Q: A tyrosine sits on an exposed strand of the target, a phage tail protein from Chloroflexota, with several side chains of a 65-residue minibinder gathered around it. How do the two chains meet?

Target: MSKLKKKRHLDLPDRQLARAFGFSAVDLAANRSGYMSLPQHMAFPPAWQPLLRWIIDWLPQRHMPEVDVIRARAQLQYAQYQTFAFQRADLHEVFTVNFGMESFRLTSKQYRILNSDVLYDVYVTQDTRTILSLERVVQGAT

Starting binder: MIVIINDPDNDRYFRIDVDKKTLLMKGDKEPRQVPSMKSSVKGNTVTISLIDRGKPMNFIVKVKQ

Predicted structure:
Amino acid sequence: MSKLKKKRHLDLPDRQLARAFGFSAVDLAANRSGYMSLPQHMAFPPAWQPLLRWIIDWLPQRHMPEVDVIRARAQLQYAQYQTFAFQRADLHEVFTVNFGMESFRLTSKQYRILNSDVLYDVYVTQDTRTILSLERVVQGAT
Amino acid sequence: MIVIINDPDNDRYFRIDVDKKTLLMKGDKEPRQVPSMKSSVKGNTVTISLIDRGKPMNFIVKVKQ
């Protein structure tokens, strides 16, 4: 029964990924095309020109891609590190994923739902390198 | 082997090359040589200790599998 819905344009995002990374099916569809959705533009405005929102509406149609795609297997890591001040050590914990040569900080929830043996398409902003959305590559070939 | 620890919540970033014994921290122009760097691998865990400009630092990194 589930095999009948493998059409690409009918693919819904993994709900756990979407909830953990805060994106919708509409966001993912836009990101696949190289553009940010309107909600994503509102969440990640250009720092320098907030009054130019009508230009943002115009720019995607001007063939200026906003999104890079990283196709890579997730390399997940958990790190503890200590720096020593005079009186005591400061202990820090961080969850990260490497997609290729880029490293991204994760929440613990994001860390738990990602799988290291899985190939992802990761959609990131071109300037700030922020994860906008991601999806498992569903090719089926290994 | 290069280990990257990106912790923006604490305004910290570390890029550690355990083979070359170099450390790049946030704001550095280029990696620094840290001859005191010692590393070990046990299973999926990498432990790195070093002293950078008199400040000891320790890193325990687990690769998820």

A: That tyrosine is Y81. Binder strand 6 pairs with the target stretch from L76 to Q82, while strands 1 and 2 reach Y81 from the side. Every structure and outcome here is a computed prediction, and nothing is measured. Each step is compared with the baseline, the best design so far.

Q: What does the substitution D7L, in binder strand 1, do?

A: The predicted effect is strongly negative. D7 hydrogen-bonds to the target's Y81 and rests against Y81 and V94. Leucine cannot make that bond, which may matter, but the variant has no reliable modelled placement.

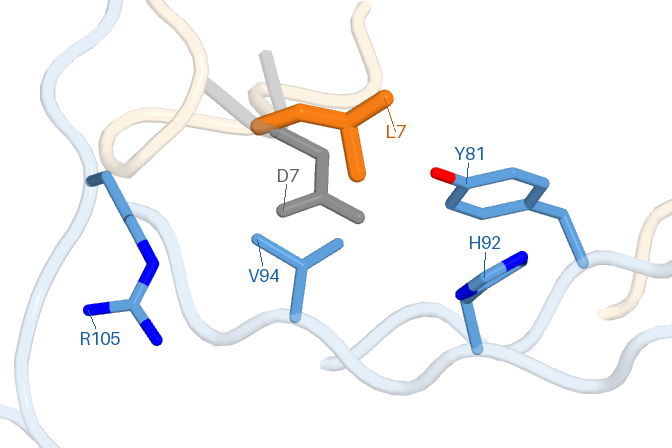
D7L, overlaid on the earlier design's pose, with the old side chain gray, the new one orange and target Y81, H92, V94 and R105 blue. Throughout, dashed lines are the polar contacts of just the one model drawn; the description keeps to bonds found in a majority of the models.

Q: And its neighbor, with N6M?

A: It ranks about level, so the baseline stays. N6 only grazes the target. Methionine settles against target S103, while binder K64 loses its hydrogen bond to the backbone of Y111.

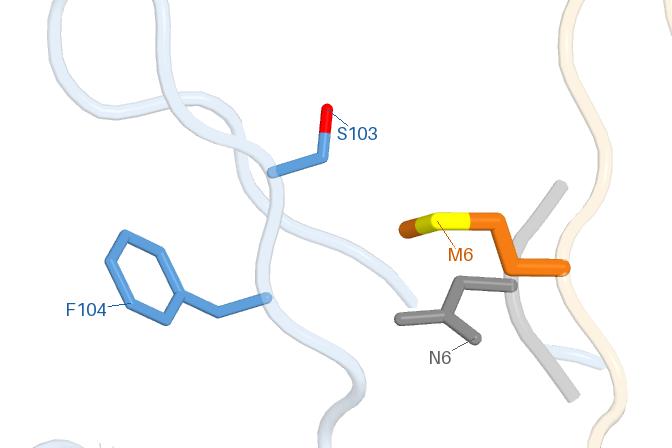
N6M beside target S103 and F104.

Q: What about D7E?

A: It ranks lower. Glutamate keeps the bond to Y81 and gains a salt bridge with target R105, but no longer packs against Y81 or V94. Binder R12 also replaces N10 at target H92. The charge is unchanged, so the extra length probably spoils the fit.

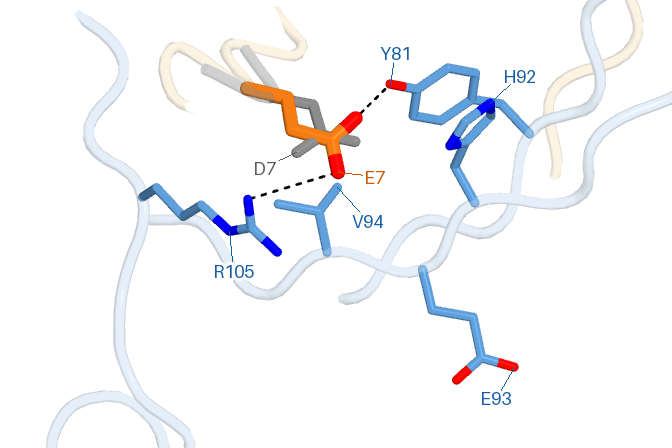
D7E among target Y81, H92, V94 and R105.

Q: How does D7H fare?

A: This is a far poorer predicted binder, with no dependable pose. Histidine can form hydrogen bonds, but its ring may be too bulky for the space by Y81 and V94, and it lacks the negative charge.

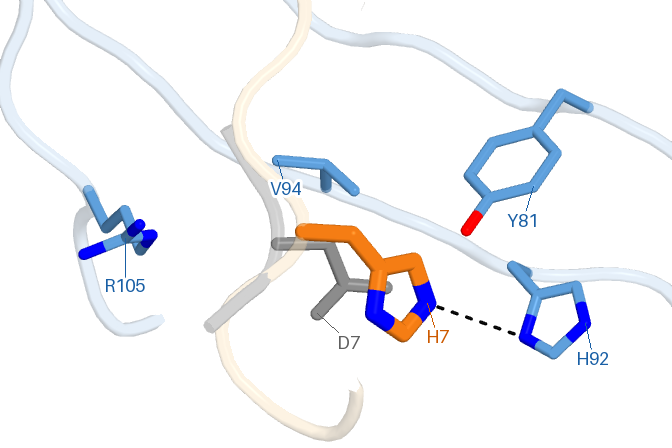
D7H with target Y81, H92, V94 and R105.

Q: What happens with K64N, in the binder's tail?

A: It is predicted to be advantageous and becomes the baseline. Lysine lies against target L76 and Y111, with hydrogen bonds to Y111, L114 and S116. Asparagine gives up most of this, keeping the backbone pairing with L76 and a hydrogen bond to Y111, while binder I60 gains contact with Q80. A short polar residue may suit the strand's end, though the contacts do not clearly explain the gain.

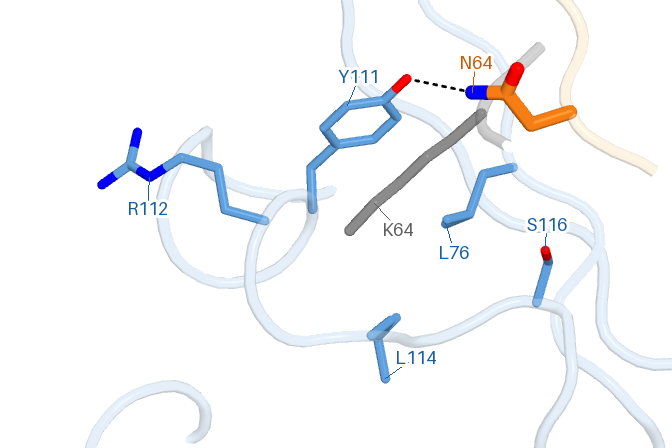
K64N near target L76, Y111, L114 and S116.

Q: What about R12Q in strand 2 together with K55I and N58D in strand 6?

A: The combination ranks higher and is carried forward. Q12 stays against Y81 but lacks the hydrogen bond that arginine makes to target T83 in the preceding baseline. I55 brushes F84 and A85, where lysine has no lasting contact. D58 keeps the backbone pairing with Q82 and adds contact with F84. All three make the binder's charge more negative, but none can be credited alone.

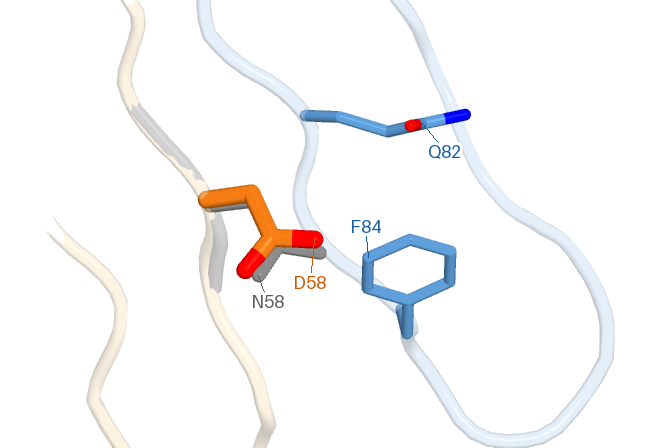
N58D beside target Q82 and F84.

Q: What does D9N do in the loop after strand 1?

A: It is predicted to be tolerated, with no gain, and is not kept. The salt bridge with target R105 becomes a simple contact, so this particular charge seems dispensable.

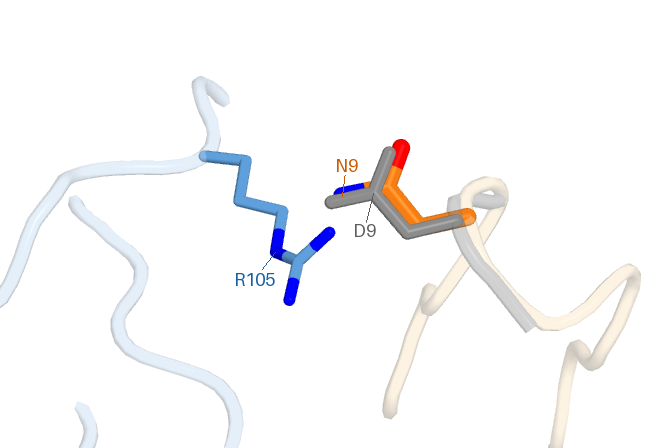
D9N facing target R105.

Q: And I4V, in strand 1?

A: The predicted effect is neutral, leaving the baseline as it is. Position 4 hydrogen-bonds to target Q77 through its backbone, which valine does equally well.

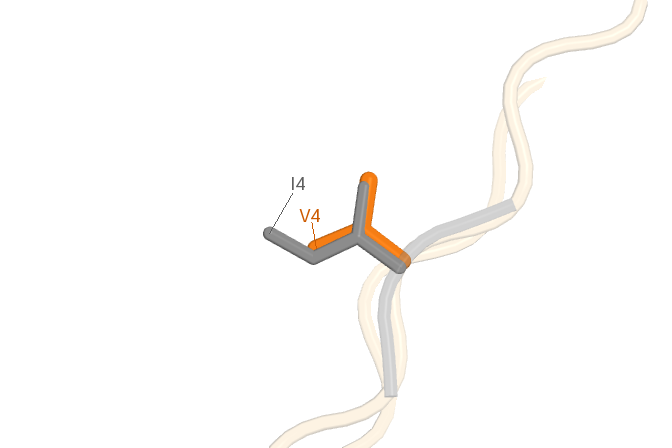
I4V, with no target residue close enough to draw.

Q: How does V63W, in strand 6, compare?

A: It is a better predicted binder and becomes the baseline. Valine hardly reaches target L76 and Q77, whereas tryptophan lies against Q77 and hydrogen-bonds to it. A broad ring with an NH donor plausibly suits a glutamine, offering both a surface and a polar partner.

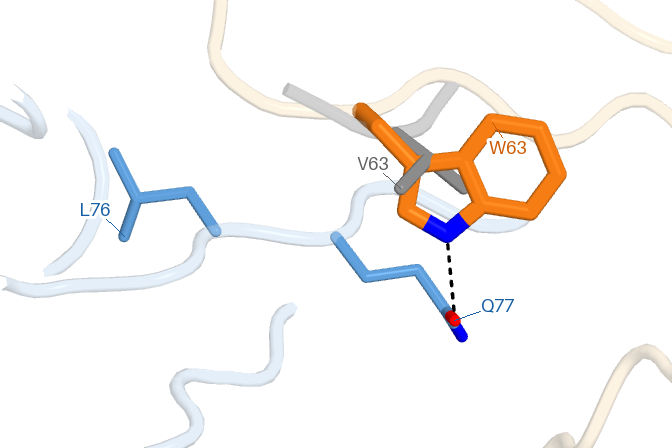
V63W beside target L76 and Q77.

Q: What about M57T, V61L and K62V together, along the same strand?

A: They are predicted to be severely damaging. T57 loses methionine's contact with target T83, and L61 keeps A79 but loses Q77. V62 still pairs with and rests on Y78. Elsewhere, binder I4 loses its bond to Q77, I5 leaves V94, and P56 loses its backbone pairing with F84. The wider interface seems to loosen, but the blame cannot be assigned to one substitution.

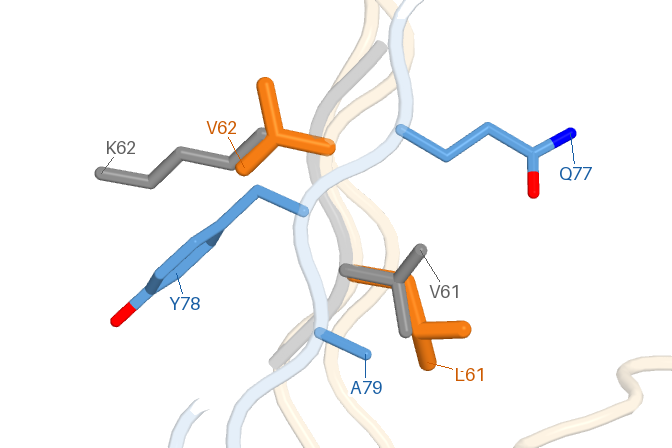
K62V and V61L opposite target Q77, Y78 and A79.

Q: And K62N alone?

A: The design ranks lower. Backbone pairing with target Y78 survives, but packing against it is lost, perhaps because asparagine lacks lysine's long carbon chain. Binder N64 also trades a hydrogen bond to L76 for packing.

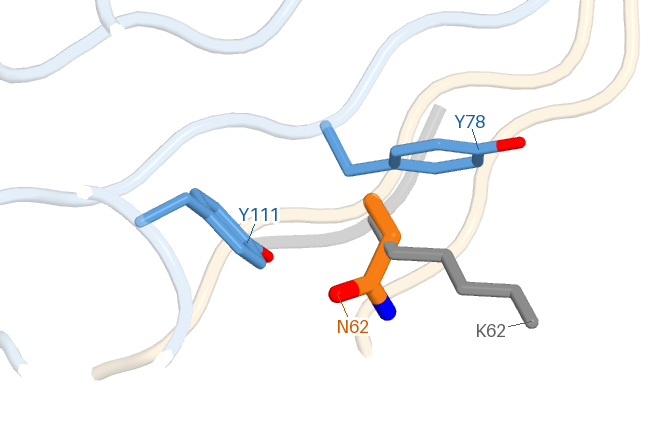
K62N near target Y78 and Y111.

Q: What comes of I60V, also in strand 6?

A: It ranks much the same and is not adopted. Valine preserves the backbone pairing with target Q80 while losing the packing there, which apparently contributes little.

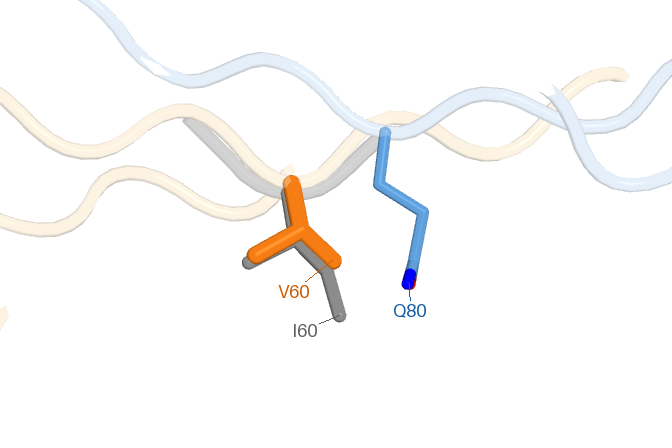
I60V opposite target Q80.

Q: Back in strand 1, what does D7S do?

A: The predicted effect is strongly negative. In this baseline, D7 also forms a salt bridge with R105. Serine keeps its bond and contact with Y81 but loses V94 and R105, and a new bond from binder Q12 to Y81 does not compensate. Taken with the other replacements, this suggests the site needs both aspartate's charge and its size.

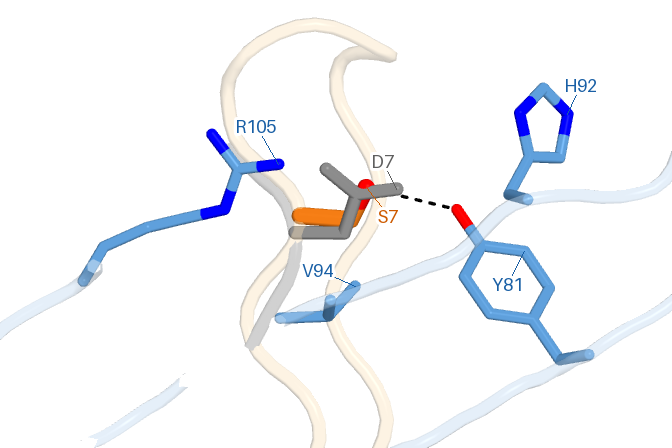
D7S among target Y81, H92, V94 and R105.

Q: What about reversing a charge with K62E?

A: That gives a poorer predicted binder. Glutamate retains both pairing and packing with Y78, so lost contacts do not explain it. Since asparagine also ranks lower, lysine's positive charge may count, perhaps near the tyrosine ring.

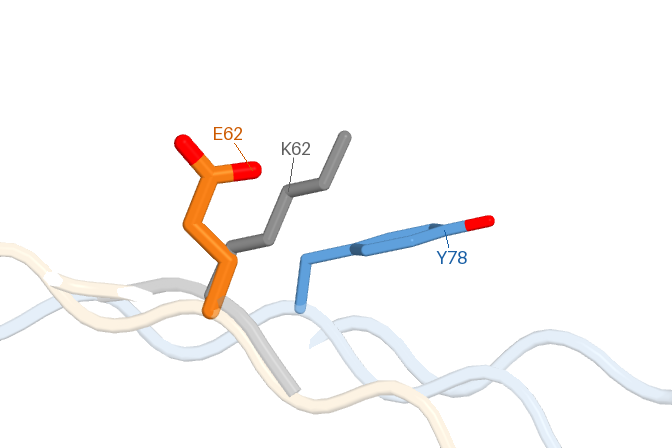
K62E beside target Y78.

Q: How do N6F, K62L and N64L fare together?

A: They rank far lower. F6 only skims target V94 and R105, as asparagine does, and L62 keeps the contacts with Y78. L64 retains backbone pairing and packs on L76, but loses asparagine's additional bond to the L76 backbone and its contact with S116. Losing that bond or the charge at 62 could contribute, but the effects cannot be separated.

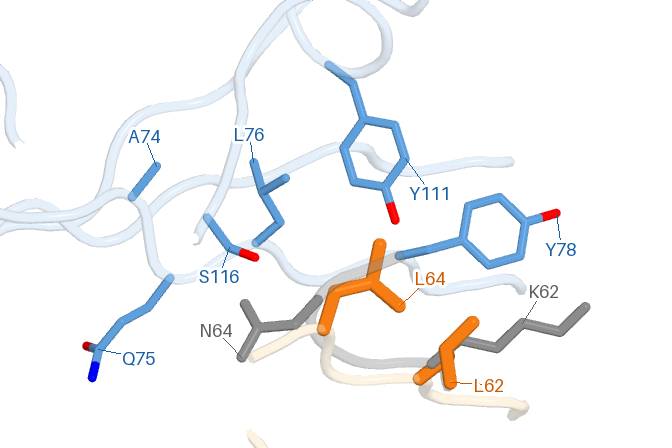
N64L and K62L near target L76, Y78, Y111 and S116.

Q: What does F14I do in strand 2?

A: It is predicted to be tolerated, and the baseline is unchanged. Isoleucine rests against Y81 as phenylalanine does, so an aromatic ring seems unnecessary here.

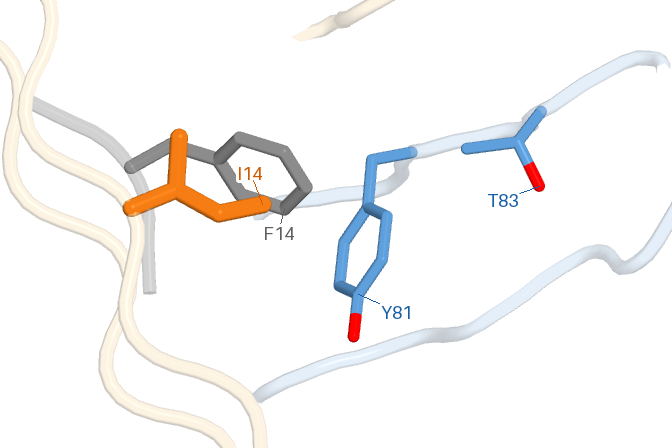
F14I near target Y81 and T83.

Q: And I55E, in strand 6?

A: The ranking hardly moves, and isoleucine stays. Glutamate loses the contact with target A85, and binder P56 loses its pairing with F84. This edge of the interface appears forgiving.

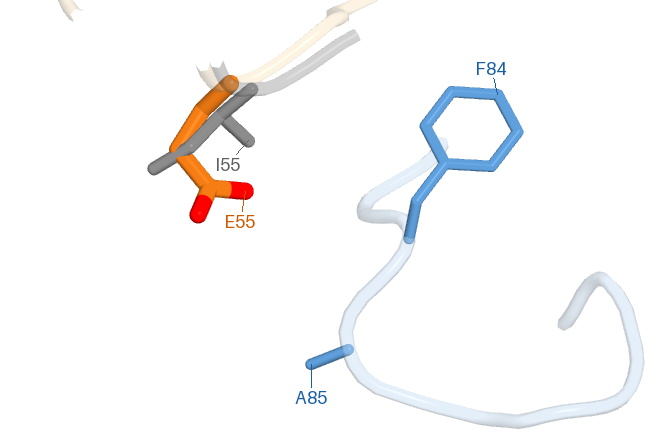
I55E near target F84 and A85.

Q: Which design is best overall?

A: The one carrying K64N, R12Q, K55I, N58D and V63W. It is a far better predicted binder than the start, with a confidently modelled interface.

Final binder: MIVIINDPDNDQYFRIDVDKKTLLMKGDKEPRQVPSMKSSVKGNTVTISLIDRGIPMDFIVKWNQ

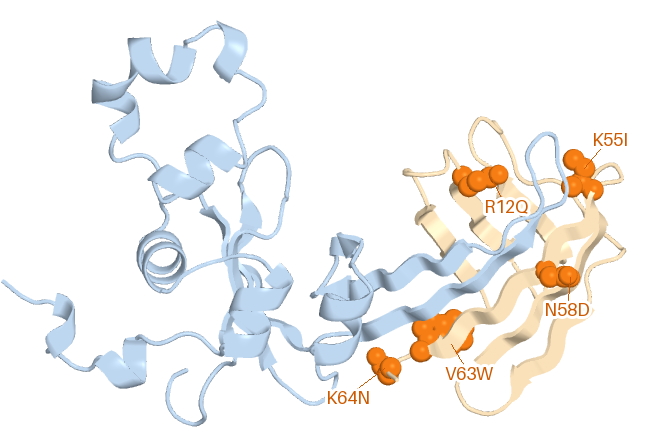
The final complex, target pale blue and binder pale orange, with side chains that differ from the start as orange spheres.

Q: What does this target want from a binder?

A: The predictions favor a strand whose backbone, at binder positions 58, 60, 62 and 64, pairs with target Q82, Q80, Y78 and L76. Along it, they favor lysine at 62 against Y78, tryptophan at 63 against Q77, and a short polar asparagine at 64. Around target Y81, binder I5, F59 and a hydrophobic residue at 14 supply packing, and aspartate at 7 fits among Y81, V94 and R105. Positions 4, 6, 9, 55 and 60 accept the single substitutions tried. The predictions argue against making position 7 longer, bulkier, smaller or nonpolar, against asparagine or glutamate at 62, and against the combinations M57T, V61L, K62V and N6F, K62L, N64L.